Client: A phenylalanine stands out among the loop residues at my site, close to a short stretch of strand. The target is a pentapeptide repeat-containing protein from Enterobacterales, and my design is a 94-residue minibinder.

Target sequence: FMLCDFSGADLTGTEFIGCQFYDRDSRQGGNFSRVILKDASFRSCDLSMADFRYASALGLEIRECRAQG

Starting binder: NLNKSFNLQFFKIEAKGVKVYVFLEKRGNKIIVREKEKKDPGVKNPEEILKNLGKDRIIERLIRAFKARFPDAEIVYEEPSEDPEEEFERLKRQ

A model of the two together, with the target as the first chain:
């Protein structure tokens, strides 16, 4: 079961603040595969186990985030 | 030039007055990684700040994500040739 599946989405200019994308029960991180992250930002998020394969990170900002794995 | 999104990634990681700029560029069979740290005046132990936030893991994951497009490419590290903040802002405007 995938709780945070953003795969293929256009997230241009999106700001994620205080988000817990990691699900401890399923041990799955957020699915950001193939997303567009142009001018997007993550602030105070848990990016553990997040999948960014084929994502476009053009001007991406990662602020005060944690990542395990 | 202007449509280099397939061959270029760039991002910034920031914590407690410390910023790390990372630029990934596909050139031939190589992925060129440029990484540069900048810190605000008065910041103590910037390396510890970034380590506690998992900076290396975030960068490694994003490099692996880019390399997935080019599985045979060789990772090569180079020093930035210009001010990374100026380069970051210039690329955002393209």
């Amino acid at each position: 079961f995938m709780l945070c599946d953003f795969s293929g989405a256009d997230l241009t200019g999106t700001e994620f603040i205080g988000c817990q994308f990691y699900d401890r029960d399923s041990r799955q991180g957020g699915n950001f595969s193939r997303v567009i992250l142009k001018d997007a930002s993550f602030r105070s998020c848990d990016l553990s186990m997040a999948d960014f394969r084929y994502a476009s990170a053009l001007g991406l900002e990662i602020r005060e985030c944690r990542a395990q794995g | 030039n202007l449509n280099k999104s397939f061959n270029l990634q760039f991002f910034k990681i920031e914590a407690k007055g410390v910023k790390v700029y990372v630029f990934l560029e596909k050139r031939g069979n190589k992925i060129i990684v440029r990484e540069k740290e900048k810190k605000d005046p008065g910041v103590k132990n910037p390396e510890e700040i970034l380590k506690n936030l998992g900076k290396d893991r975030i960068i490694e994951r994003l490099i692996r994500a880019f390399k997935a497009r080019f599985p045979d490419a060789e990772i090569v590290y180079e020093e930035p040739s210009e001010d990374p903040e100026e380069e970051f802002e210039r690329l955002k405007r393209q």

Consultant: Every structure here is a prediction, and each verdict on binding is computed from those structures rather than measured.

Client: Binder F10, in strand 1, makes backbone hydrogen bonds with target A57, G59 and L60 and rests against L58 and G59. Is F10->P worth synthesizing for tighter binding?

Consultant: No, it is predicted to bind far worse, with no reliable placement on the target. Proline lacks an amide hydrogen and fits poorly in strands, so it probably disrupts the backbone pairing.

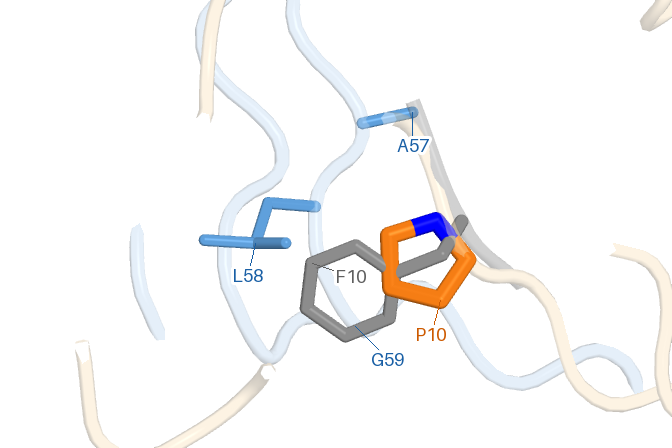
Binder F10->P beside target A57, L58 and G59, with the old side chain gray, the new one orange and target residues blue. Throughout, dashed lines are the polar contacts of just the one model drawn; the text counts only contacts that most of the models share.

Client: Binder F88, in helix 3, lies against target G59. If F88->Y were built, would it beat the running best?

Consultant: Probably not; they come out about even in the prediction, so F88 stays. Tyrosine keeps that contact and hydrogen bonds to the backbone of target G59 and L60. Meanwhile, target E61 loses its salt bridge with binder K12 and has the like charge of binder E14 nearby, which may cancel any benefit.

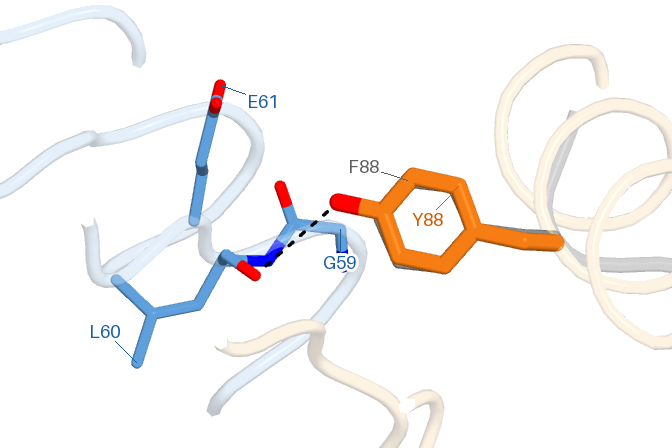
Binder F88->Y with target G59, L60 and E61.

Client: Binder R61, in helix 2, hydrogen bonds to the backbone of target L47, Q68 and G69 and touches M49. Is R61->L a gain, a loss or neutral?

Consultant: A predicted gain, and this mutant becomes the running best. Leucine gives up those bonds and settles against target A50 and F52, the phenylalanine you noticed. That nonpolar patch seems to suit a hydrophobic side chain better than a flexible, charged one that is costly to take out of water.

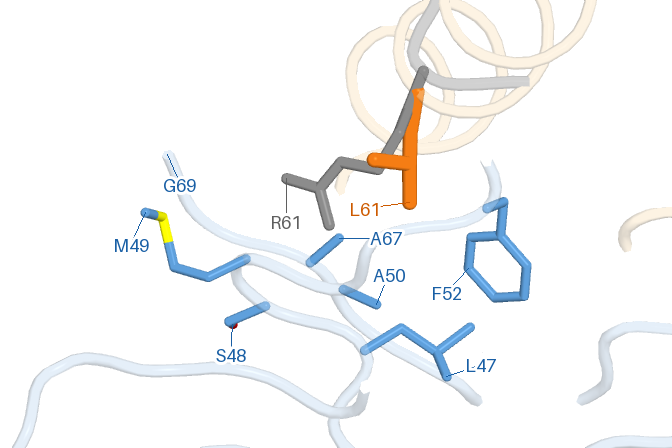
Binder R61->L with target L47, M49, A50, F52 and G69.

Client: With binder L61 in place, F10 still pairs with the backbone of target A57, G59 and L60. Would F10->P compromise the hold now?

Consultant: Yes, the predicted loss is again large, and no dependable bound arrangement emerges. The improvement in helix 2 apparently cannot make up for a disrupted strand.

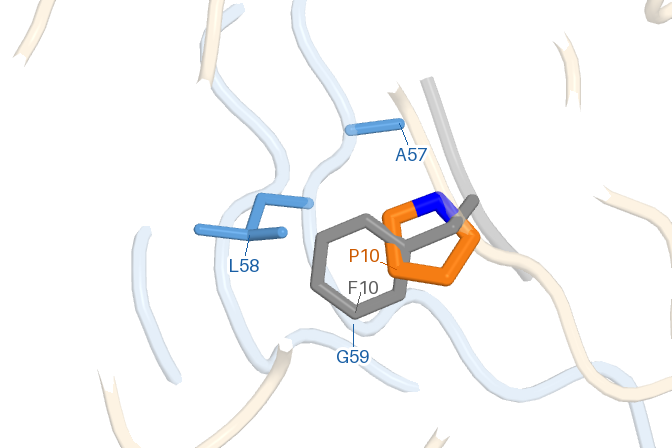
Binder F10->P near target A57, L58 and G59.

Client: Binder K12, in strand 1, pairs with the backbone of target L60 and I62 and forms a salt bridge with target E61, close to the positive R63. Tighter or looser after K12->E?

Consultant: Looser, by the prediction. The backbone bonds survive, and glutamate forms a salt bridge with target R63, but it now sits beside the negative target E61. That repulsion likely outweighs the new attraction.

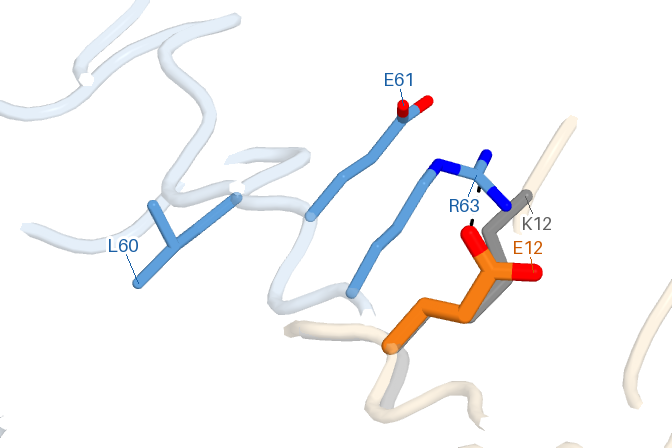
Binder K12->E with target L60, E61 and R63.

Client: Back to binder F88, resting on target G59. Does F88->V show enhanced affinity over the running best?

Consultant: No, computed affinity is greatly diminished, and the binder has no trustworthy position on the target. Since tyrosine is tolerated, I suspect this spot needs a broad ring to reach and cover the glycine. Valine is short and also less comfortable in a helix.

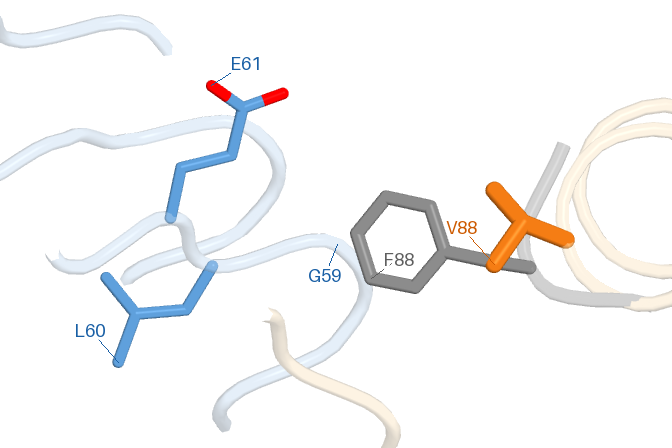
Binder F88->V with target G59, L60 and E61.

Client: Binder L62, in helix 2, presses against target F52. Is the L62->I mutant worth making?

Consultant: No, it is expected to bind far worse. Isoleucine loses target F52 and only grazes target L60 and I62. It is as large and nonpolar as leucine but branches nearer the backbone, so shape is the likely problem.

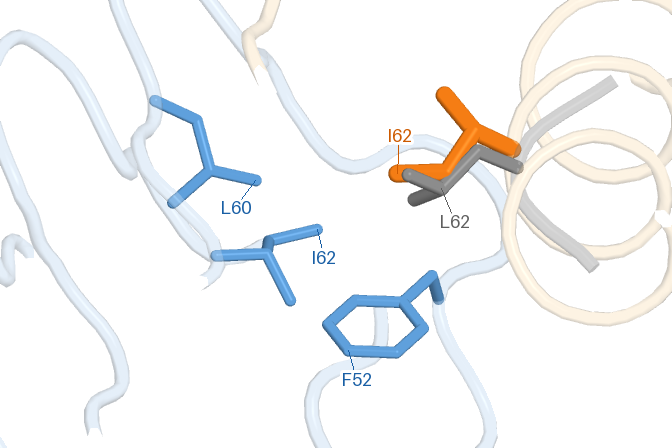
Binder L62->I with target F52, L60 and I62.

Client: Binder E14, in strand 1, pairs with the backbone of target I62 and E64 and forms a salt bridge with R63. Would E14->Q outdo the running best?

Consultant: Probably not; they are modelled as about equal, and E14 stays. Glutamine keeps the backbone bonds and still leans on target R63. The salt bridge goes, as does binder L53's contact with target C65, so neither seems essential.

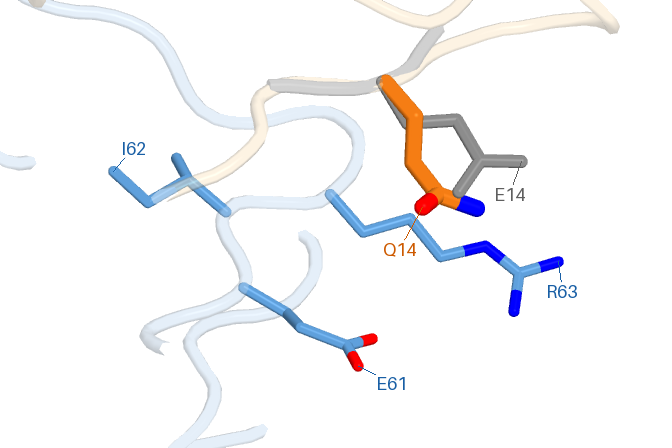
Binder E14->Q with target E61, I62 and R63.

Client: The ring of binder F10 covers target L58 and G59. How would you label F10->M?

Consultant: A large predicted loss. Methionine keeps the same backbone bonds and packing partners, and binder L8 even gains contact with target L58, so the contacts don't explain it. Perhaps a flat, rigid ring fits over the glycine in a way a flexible chain cannot.

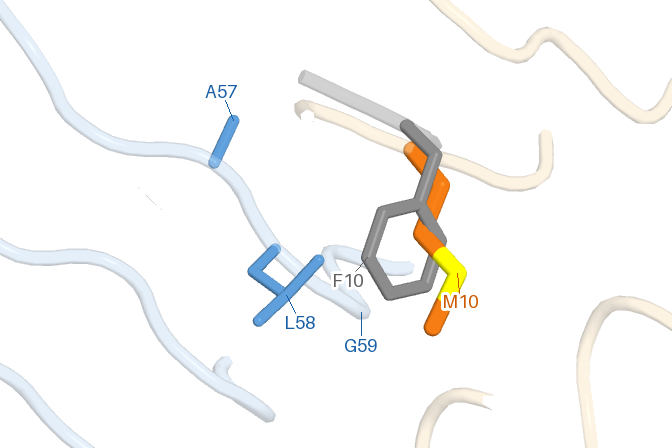
Binder F10->M with target A57, L58 and G59.

Client: Binder F88 still touches target G59. Would F88->Y weaken the hold now that the binder carries L61?

Consultant: Unlikely; the modelled hold stays about the same, so F88 is retained. Tyrosine again adds hydrogen bonds to the backbone of target G59 and L60. This time binder K92 loses its salt bridge with target E61, while binder E14 again sits near that glutamate, possibly offsetting the new bonds.

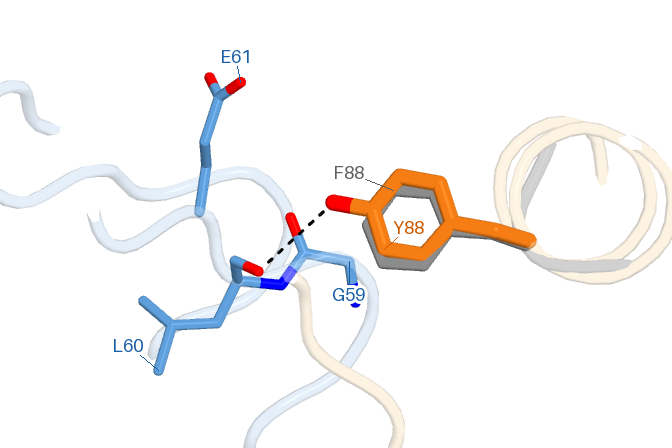
Binder F88->Y near target G59, L60 and E61.

Client: What about F10->V, replacing the binder ring over target L58 and G59? Tighter or looser?

Consultant: Far looser in the prediction, with no convincing docked position. Valine generally favors strands, which suggests that suiting the backbone is not enough and the larger side chain matters too.

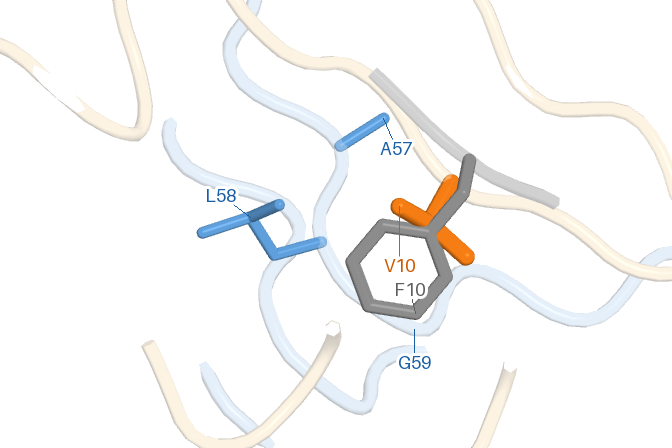
Binder F10->V with target A57, L58 and G59.

Client: Binder A65, in helix 2, touches target F52 and shares a backbone hydrogen bond with Y54. Does A65->V enhance affinity?

Consultant: No, predicted affinity falls steeply, and the complex cannot be modelled with confidence. The helix probably comes so close to the target here that valine's extra methyl groups have nowhere to go.

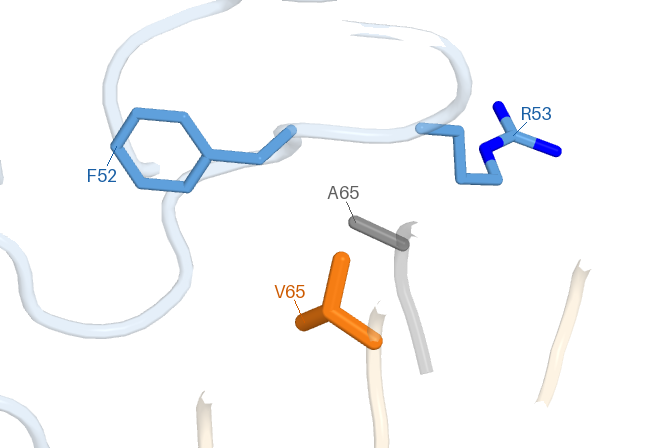
Binder A65->V with target F52 and R53.

Client: F10->Q puts a polar side chain where the binder's ring meets target L58 and G59. Is it worth synthesizing?

Consultant: No, expect far worse binding. Glutamine preserves the local contacts and binder L8 reaches target L58, but binder S5 loses target L58 and binder L53 loses target C65. Together with proline, methionine and valine, it points to a need for the aromatic ring.

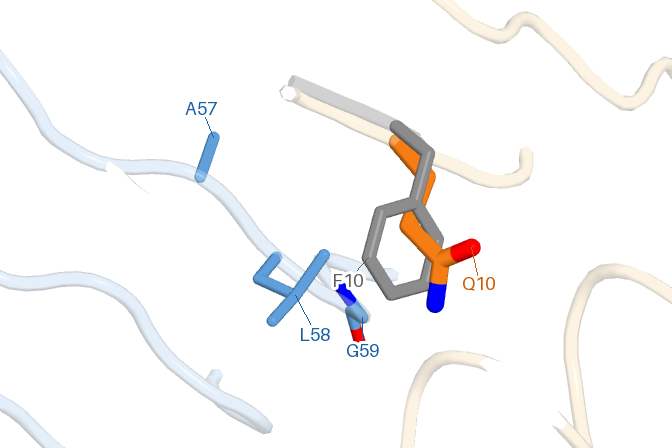
Binder F10->Q with target A57, L58 and G59.

Client: Binder R57, in helix 2, lies along target A67 and Q68. Assuming R57->Y were built, would it beat the running best?

Consultant: Most likely, yes; predicted binding improves, and the mutation is carried forward. Tyrosine covers target A67, Q68 and G69 and hydrogen bonds to the backbone of M49. Binder L53 also gains a backbone bond with target A67. The benefit could come from a closer fit to this loop, from removing arginine, or both.

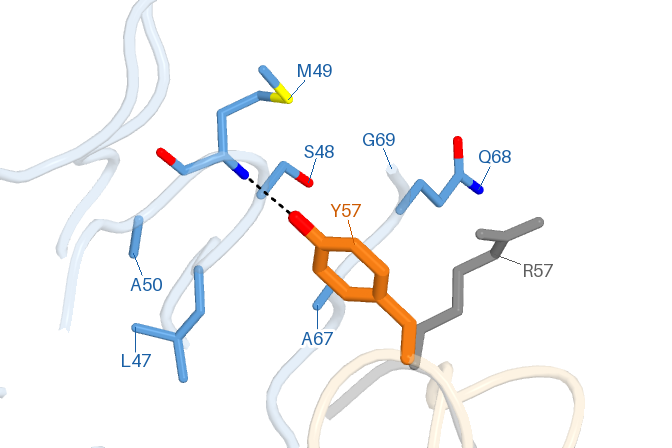
Binder R57->Y with target M49, A67, Q68 and G69.

Client: Besides that bond to target A67, binder L53 in helix 1 touches target E64 and C65. Gain, loss or neutral for L53->I?

Consultant: A computed gain, making this mutant the running best. Isoleucine keeps the backbone bond but drops the packing against target E64 and C65. The contacts offer no clear explanation for the improvement.

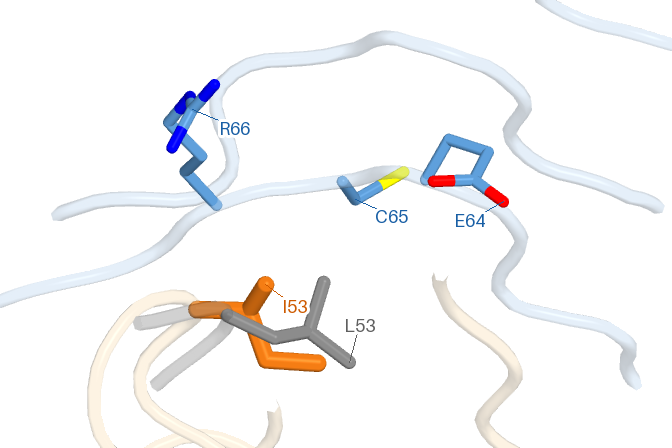
Binder L53->I with target E64, C65 and R66.

Client: Binder L62 still sits against target F52. Would L62->D compromise the hold?

Consultant: Yes, severely, according to the prediction. Aspartate leaves target F52 and just brushes A57, and binder K12 loses its salt bridge with target E61. Binder K4, A15 and R69 pick up contacts with target L58, E64 and Y54 respectively, without rescuing it. As with isoleucine, losing leucine's fit probably hurts, here compounded by a charge in nonpolar surroundings.

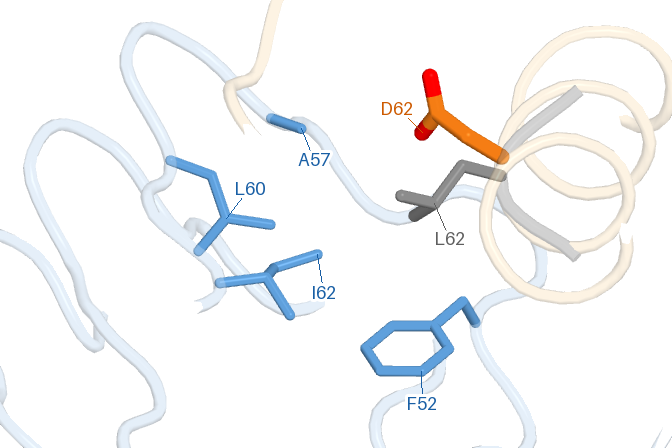
Binder L62->D with target F52, A57, L60 and I62.

Client: Binder S5, in a loop, touches target L58. Tighter or looser after S5->Q?

Consultant: Neither, really, in the prediction, so S5 stays. Glutamine touches the same leucine, suggesting that its extra length adds little here.

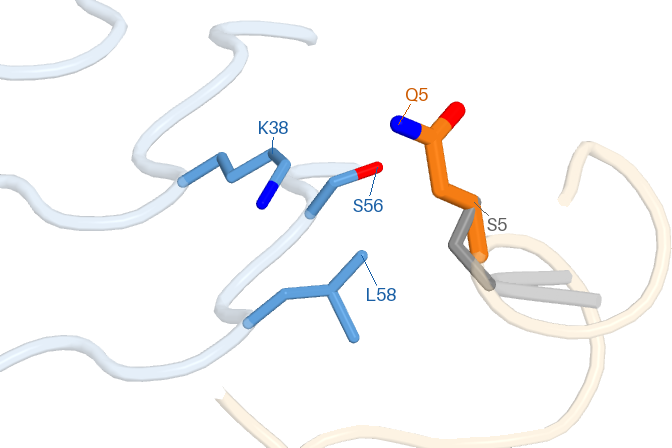
Binder S5->Q with target K38, S56 and L58.

Client: Binder Y57 spans target A67 through G69 and bonds to the backbone of M49. Does Y57->N improve affinity over the running best?

Consultant: No, computed affinity is comparable, and Y57 stays. Asparagine touches only target A67, hydrogen bonding to its backbone, and the salt bridge between binder K12 and target E61 disappears. The ring thus looks dispensable. What tyrosine and asparagine share, and what may matter, is a neutral side chain able to bond to the target's backbone.

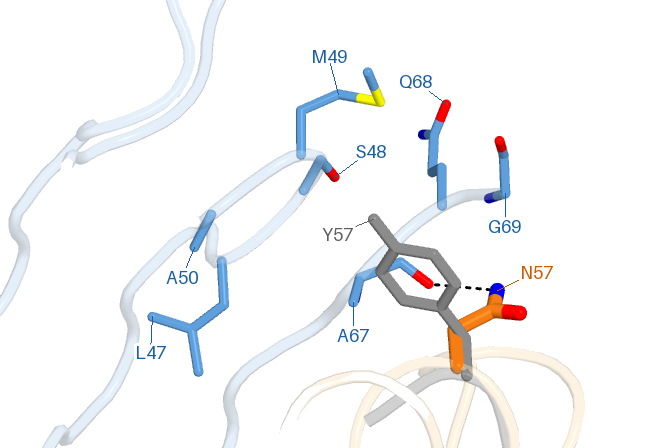
Binder Y57->N with target M49, A67, Q68 and G69.

Client: Binder L61 rests on target F52. Is L61->E worth making if I want tighter binding?

Consultant: No, it is predicted to bind worse. Glutamate loses target F52 and lies near the negative target D51, although binder A65 gains contact with target R53. Both arginine and glutamate trail leucine here, consistent with a preference for nonpolar packing.

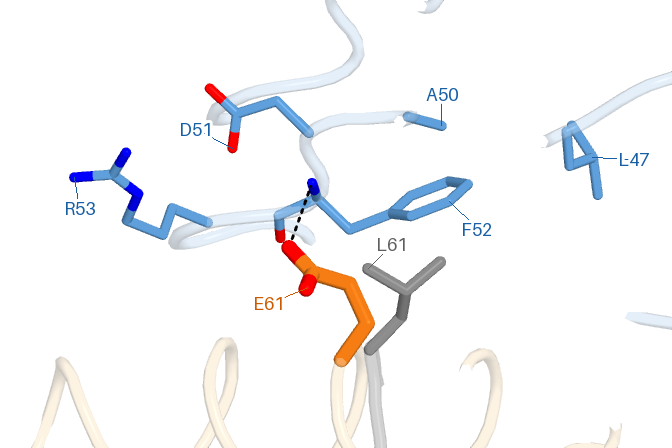
Binder L61->E with target A50, D51, F52 and R53.

Client: Which design comes out best overall?

Consultant: The one carrying R61->L, R57->Y and L53->I. It is predicted to bind far better than the starting design, and its interface is modelled with confidence.

Final binder: NLNKSFNLQFFKIEAKGVKVYVFLEKRGNKIIVREKEKKDPGVKNPEEILKNIGKDYIIELLIRAFKARFPDAEIVYEEPSEDPEEEFERLKRQ

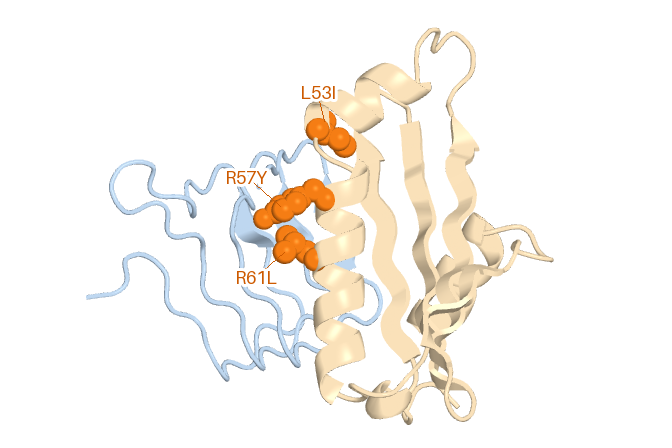
The whole final complex, with the target pale blue, the binder pale orange and side chains that differ from the start as orange spheres.

Client: So what does this target want from a binder?

Consultant: The predictions favor a strand that pairs with the target's backbone from A57 to E64 through binder positions 10, 12 and 14. They also favor aromatic rings beside target G59: phenylalanine at binder position 10, and phenylalanine or tyrosine at 88. Lysine is preferred to glutamate at binder position 12, next to target E61, while binder positions 5 and 14 tolerate glutamine.

Around target F52, they favor a closely fitting nonpolar helix face, with leucines at binder positions 61 and 62 and a small alanine at 65. Near target A67, they prefer isoleucine at binder position 53 and a neutral hydrogen-bonding residue at 57.

On the binder, they argue against proline in the pairing strand, removing the rings at 10 or 88, extra bulk at 65, isoleucine at 62, and charged side chains facing the target's F52.